# Substitutions in a nanobody designed against RsfS

The target is the bacterial ribosomal silencing factor RsfS.

Target sequence: MSPQDLARYVAALAYEKKARDIVVLDVEALVRYCDSFVLCTASNPRQVRAIANHLLRELKGFEGLRRGSVEGLNTARWVLVDFGDIVVHVFDEEARVFYDLDGLWSDAPKVELGDLAALLPDRTPMTQAG

Starting nanobody, numbered sequentially rather than by an antibody scheme: QVQLVESGGGPVEAGGSLRLSCAASGRFFNNLDMAWFRQAPGKEREFLSVLLPPSDSTSIADSVKGRFTMSRDPAKITVYLQMNGLKPEDTAVYYCAARPFHGPSGYNEPEYYDDWGQGTQVTVSS

The two are predicted to dock like this:
Amino acid sequence: MSPQDLARYVAALAYEKKARDIVVLDVEALVRYCDSFVLCTASNPRQVRAIANHLLRELKGFEGLRRGSVEGLNTARWVLVDFGDIVVHVFDEEARVFYDLDGLWSDAPKVELGDLAALLPDRTPMTQAG
Amino acid sequence: QVQLVESGGGPVEAGGSLRLSCAASGRFFNNLDMAWFRQAPGKEREFLSVLLPPSDSTSIADSVKGRFTMSRDPAKITVYLQMNGLKPEDTAVYYCAARPFHGPSGYNEPEYYDDWGQGTQVTVSS
């Protein structure tokens, strides 16, 4: 799985929890030790936590990612989830604008996301195998 | 890019205290990981402490835990290193460093930091 494909999958997991304004930034040329940032927006602290915890659960032990560490979960205005090669930033609306990581990283190429729903695993139990 | 200026170093007697300051300039400064390192003559840079946004979590190296404390004044975009119980082996050049990475990966490794101050000398006499 390419770094960009992996970042799209992480973005798709955030999308599954109704994250908005999802942006994947290719930072490989800008920082020595990370390939991608995933930025996204949630409507309230409960949703911020739901997105972050979903990512931690779904990506636990995932090949090519380090075990996630998290900052900011208690206040849930800006939560950072660090998987090593991918760092995810989950903001509420006001924090997304205030911290302006979009502006800070404006020189980073944006990764085309495509249809994020199509990247998600099948969540339906297998009751009729073909 | 951010410019960093350390101050507060100098000679001090063993058992004494110093407070180092790191003043910064540049855009987006409040969003940066900020760290203190030191380098004694002939040795590699040694990690001392870091503050990590967004929660400003701190980590302190075991070698100085209990003696050194890092803090930040967000209004002035300044970080501090309070050093108590100083020993001759604390003699070194002390550096402030910053990076826009936003996370705990590699916070204790010098190669993960993009911007460095010029350093301030601390000399501890017995």

All structures, and all gains, losses and neutral effects on binding, are computational estimates rather than measurements.

## N31->L, P53->V, S105->Y and Y112->G

This variant is of interest because it is predicted to impair binding. In the starting nanobody, N31 hydrogen-bonds to the backbone of target Y99, and S105 to target R66 and D82. Binder P53 and Y112 rest on target W78 and Y33, respectively. Leucine has no polar side-chain group and glycine has no ring, but the variant cannot be placed reliably, so the cause is uncertain.

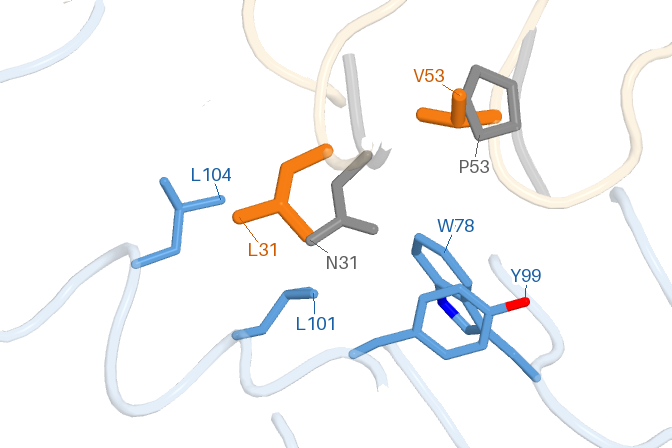
N31->L and P53->V on the parent pose near target W78 and Y99, with old side chains gray, new ones orange and target residues blue. These views use one predicted model apiece and draw its polar contacts as dashes; a bond that most other predictions lack is treated as absent in the text.

## S57->R, P100->I, F101->R and Y112->W

These substitutions leave the nanobody a weaker predicted binder. In the parent, S57 hydrogen-bonds to target E71, P100 lies against target W105, and F101 grazes target Y33. No dependable pose emerges, and the larger side chains may be hard to accommodate.

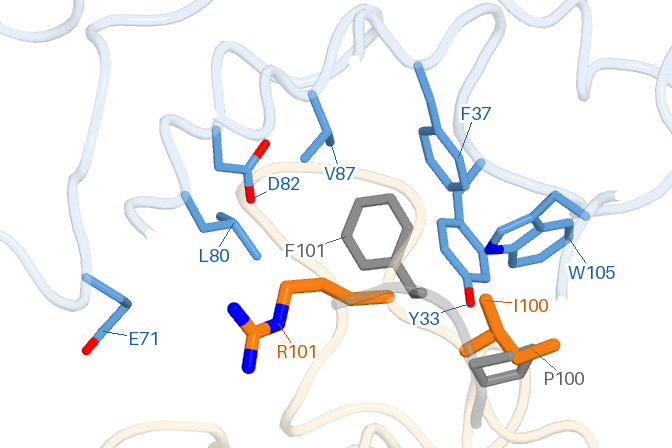
F101->R and P100->I on the parent pose near target Y33 and W105.

## P54->A, S57->I, S105->F and Y112->M

This set likely disfavors complex formation in the model. Binder P54 originally sits against target E71 and W78. The new contacts are unresolved, but isoleucine and phenylalanine cannot reproduce the serines' hydrogen bonds to target E71, R66 and D82.

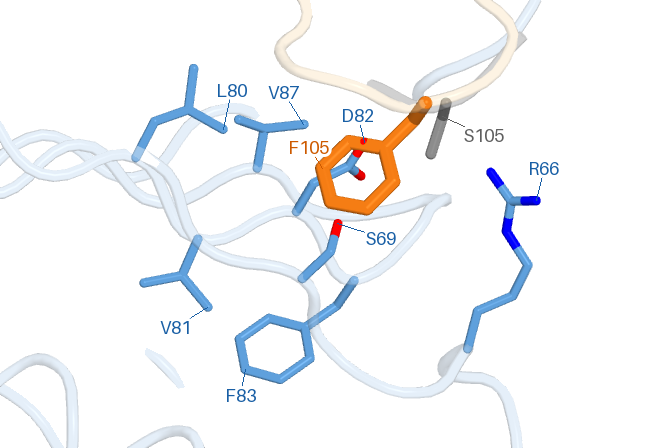
S105->F on the parent pose near target R66 and D82.

## S55->G, P100->V, F101->M and Y112->W

This combination is notable for a predicted loss of binding. Binder S55 hydrogen-bonds to target E71, and glycine removes its hydroxyl. That may contribute, although the variant's placement is too uncertain to tell.

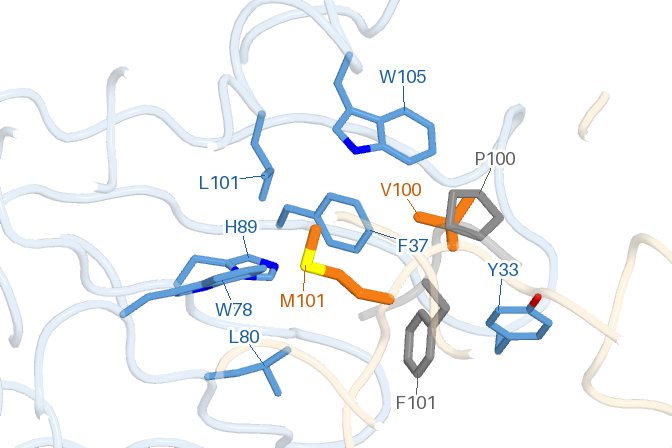
F101->M and P100->V near target Y33, W78 and W105.

## S57->N and Y112->I

The pair yields a weaker binder in the calculation, with no well-defined pose. Asparagine may not match serine's hydrogen-bond geometry at target E71, and branched isoleucine may fit target Y33 less well than a flat ring does.

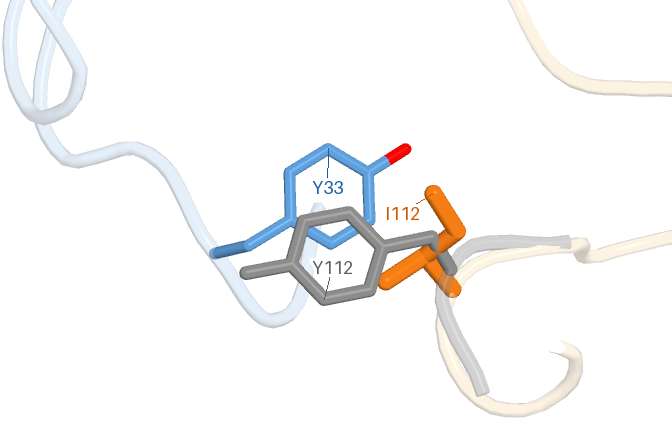
Y112->I on the parent pose beside target Y33.

## F28->L, P54->F, S57->Y and P100->V

These changes are expected to disfavor complex formation. Binder F28 originally covers target D100, G103 and L104. Leucine offers less surface there, and the new rings could crowd target E71, but no reliable structure confirms either effect.

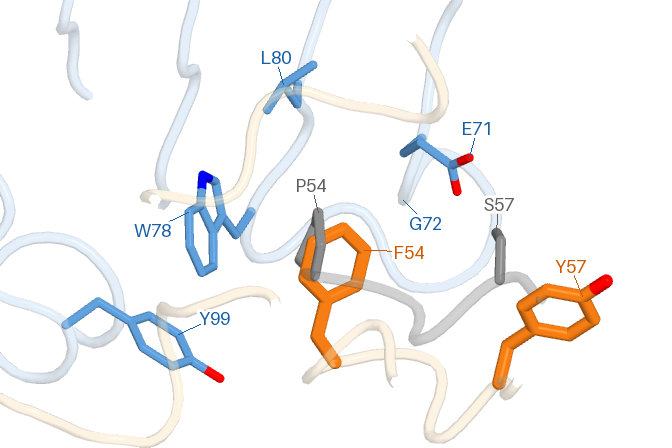
P54->F and S57->Y near target E71 and W78.

## F28->N and G103->D

This pair merits attention because it sharply impairs predicted binding. The variant has no settled pose. Asparagine plausibly forfeits the ring's packing around target L104, while aspartate adds negative charge where the binder's glycine skims target L80 and the acidic D82.

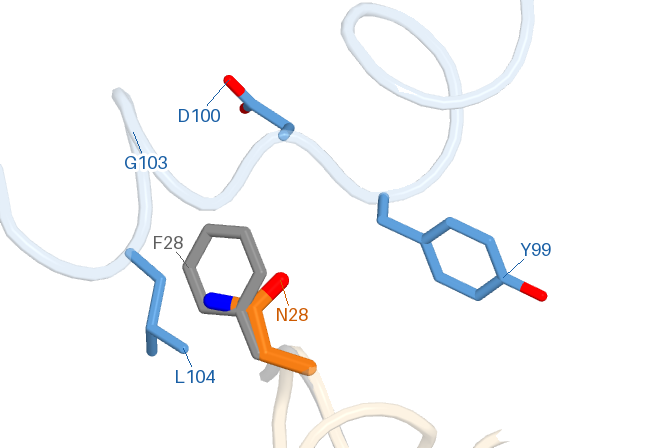
F28->N on the parent pose near target D100, G103 and L104.

## P54->V, S57->Y, R99->E and G103->V

Together these make the nanobody a weaker modelled binder. Binder R99 has no persistent target contact, so its charge reversal could act indirectly through the shape of CDR3. Losing the serine bond to target E71 is another possibility, but the new contacts are unknown.

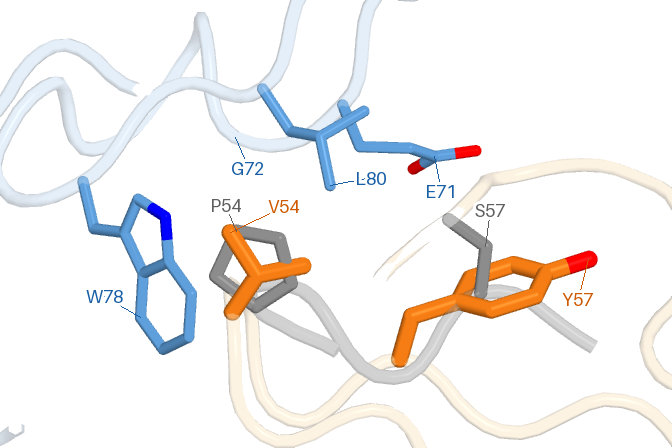
P54->V and S57->Y near target E71 and W78.

## R99->A and E111->D

These substitutions are predicted to disfavor complex formation strongly. Binder E111 lies against target R32, which the shorter aspartate may not reach, and binder R99 may support its own loop. Without a trustworthy pose, the contacts do not explain so large a loss.

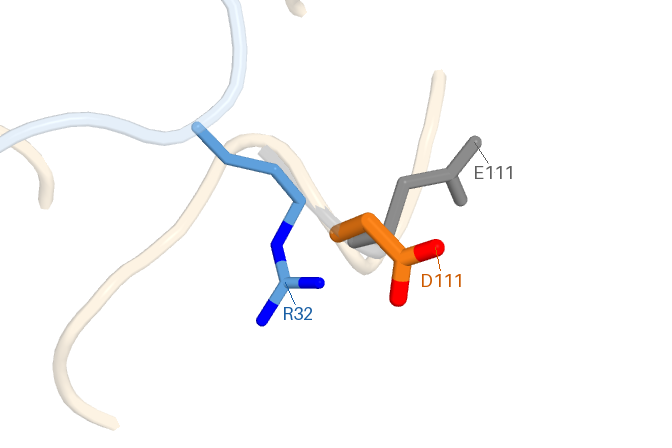
E111->D on the parent pose beside target R32.

## L52->K, P54->V, H102->E and S105->R

This variant is of interest because it improves predicted binding over the starting sequence, the parent until now. Where binder L52 only brushes target E71, K52 forms a salt bridge, while the hydrogen bonds from binder S55 and S57 disappear. Binder V54 retains the packing against target E71 and W78. Binder E102 stays against target W105 and adds a backbone hydrogen bond to target Y33.

Binder R105 trades serine's hydrogen bonds for a salt bridge with target D82 and bonds to the backbone of target Y33 and G84, despite lying near the positive target R66. Pairing with the target's acidic residues plausibly helps, though no substitution is isolated. This variant becomes the parent sequence.

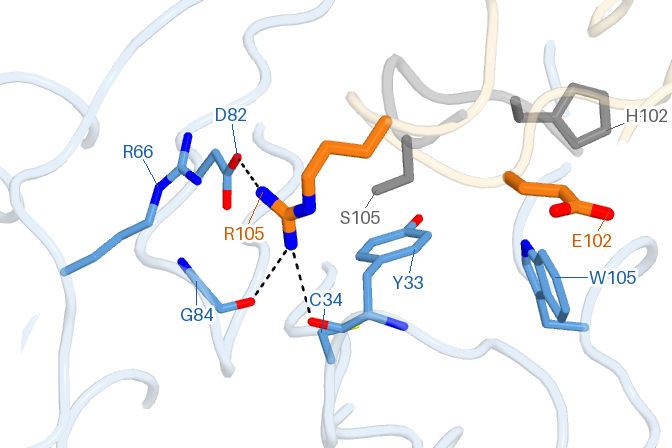
H102->E and S105->R near target Y33, D82 and W105, with the earlier binder laid onto the variant's pose.

## S55->R and E102->S

These changes leave a weaker predicted binder. Binder position 55 stays peripheral, shifting from target G72 to T75. Binder S102 keeps glutamate's contacts and adds packing against target V31 and Y33, plus a further hydrogen bond to that tyrosine. The contacts do not explain the decline.

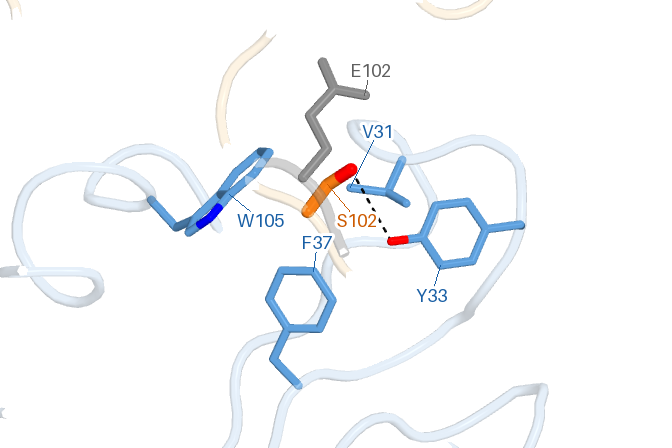
E102->S near target V31, Y33 and W105.

## N31->S and F101->E

This pair is expected to favor complex formation strongly. Binder S31 preserves the hydrogen bond to the backbone of target Y99 while giving up contact with target L104. In the parent, F101 lies against target W78, L80 and H89. Glutamate loses the H89 contact and sits near the like-charged target E71. The contacts offer no obvious reason for the gain, although the smaller serine may fit more easily. Both substitutions enter the parent sequence.

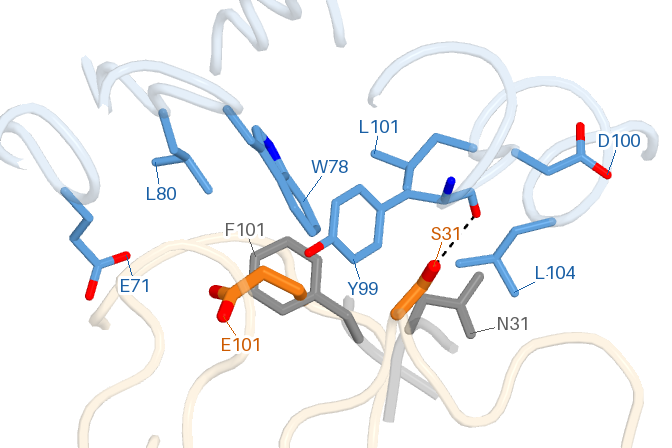
F101->E and N31->S near target E71, W78, L80 and Y99.

## N30->H and E101->A

This variant is informative because it hardly moves predicted binding. Binder H30 meets target F98 and Y99 as asparagine does. Binder A101 still touches target W78 but loses both the packing against target L80 and the like charge near target E71, effects that may cancel. Glutamate thus appears dispensable here, and the parent sequence is retained.

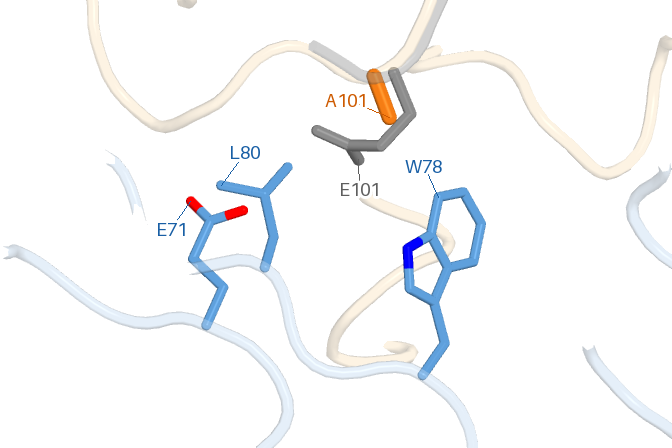
E101->A near target E71, W78 and L80.

## S31->N and G106->Y

The pair leaves a much weaker binder in the model. Binder N31 keeps the backbone bond to target Y99 and also presses against that residue. Binder Y106 reaches target Y33, whereas glycine has no stable contact. Either larger side chain could strain the fit despite the added contact.

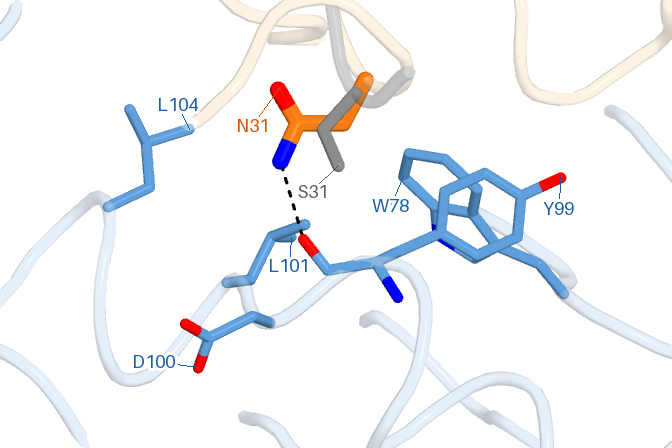
S31->N near target Y99 and L104.

## N30->H and S31->N

These substitutions likely disfavor complex formation, by a large computed margin. Binder H30 keeps contact with target F98 but loses target Y99, against which binder N31 again packs. Because N30->H is tolerated alongside E101->A, and both variants restoring N31 fare much worse, serine at 31 probably accounts for much of the earlier gain.

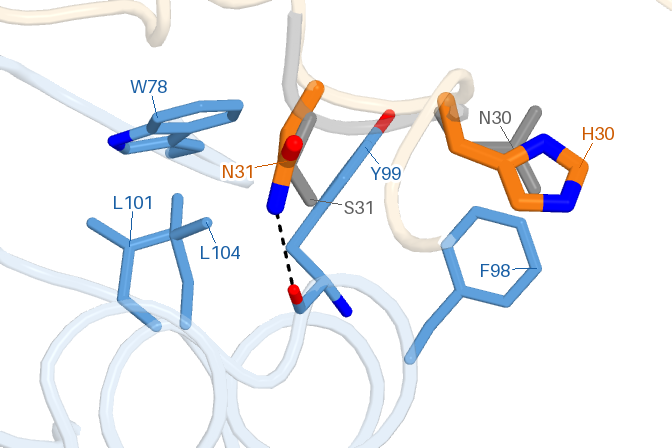
S31->N and N30->H near target F98 and Y99.

## F28->P, N30->S, P53->V and R105->Y

This set is notable for a steep fall in predicted binding. Its pose is unresolved, but tyrosine cannot replace arginine's salt bridge to target D82, and proline lacks the ring that covers target L104. Packing against target F98, Y99 and W78 may also suffer.

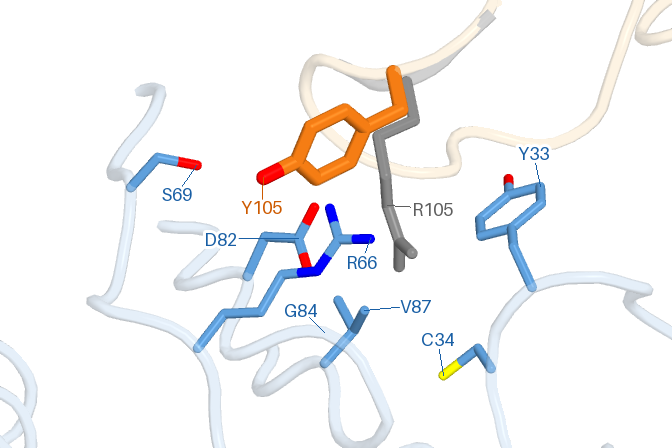
R105->Y on the parent pose near target Y33, R66 and D82.

## V54->T, P100->G, G103->R and P104->I

These changes give a far weaker predicted binder that cannot be positioned reliably. In the parent, V54 contacts target E71, W78 and V79, P100 contacts target W105, and P104 contacts target E71 and D82. Replacing both prolines and a glycine may reshape CDR3, while threonine adds polarity to a partly hydrophobic site.

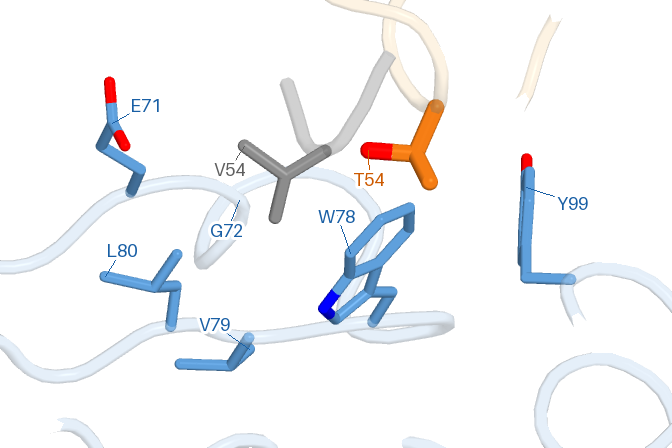
V54->T on the parent pose near target E71, W78 and V79.

## K52->R and R99->L

This pair is computed to disfavor complex formation strongly, and no credible pose results. Arginine keeps the charge of binder K52 but may not reproduce its salt bridge to target E71. Alternatively, binder R99 may matter structurally: every variant replacing it fares worse, though none changes it alone.

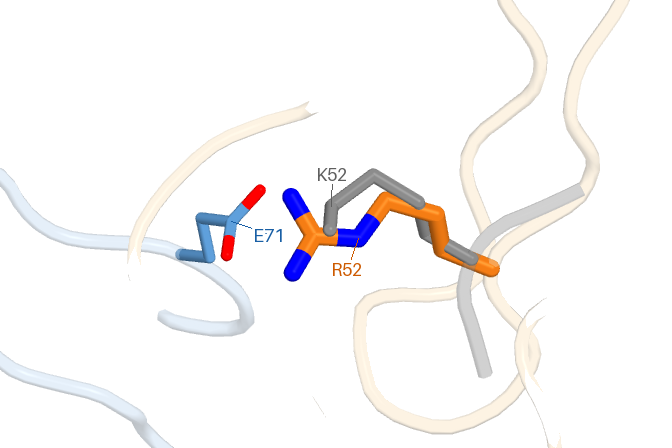
K52->R on the parent pose beside target E71.

## The resulting design and the target's preferences

The best design carries N31->S, L52->K, P54->V, F101->E, H102->E and S105->R. It has a confidently modelled interface and is predicted to bind far better than the starting nanobody.

Final sequence: QVQLVESGGGPVEAGGSLRLSCAASGRFFNSLDMAWFRQAPGKEREFLSVLKPVSDSTSIADSVKGRFTMSRDPAKITVYLQMNGLKPEDTAVYYCAARPEEGPRGYNEPEYYDDWGQGTQVTVSS

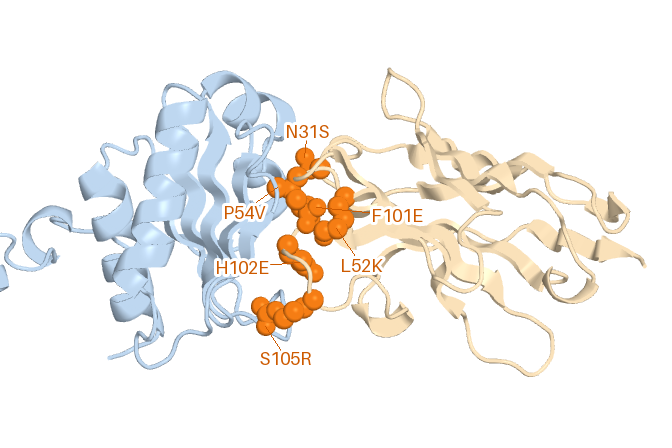
The whole final complex, with the target pale blue, the binder pale orange and side chains that differ from the start as orange spheres.

The predictions favor positive side chains facing the target's acidic residues: binder K52 at target E71 and binder R105 at target D82, with the unvaried binder R27 also pairing with target D100. They favor a small hydrogen-bonding serine at binder position 31, beside the backbone of target Y99.

Aromatic and compact nonpolar side chains supply much of the modelled packing. Binder F28 covers target L104, binder P53 and V54 meet target W78, binder P100 meets target W105, and binder Y112 meets target Y33, to which binder E102 hydrogen-bonds. Binder positions 30 and 101 appear more permissive, accepting histidine and alanine together.

The predictions argue against asparagine at binder position 31. More tentatively, since those substitutions come in groups, they also argue against removing the binder's rings at 28 and 112, its CDR3 prolines at 100 and 104, G103 or R99.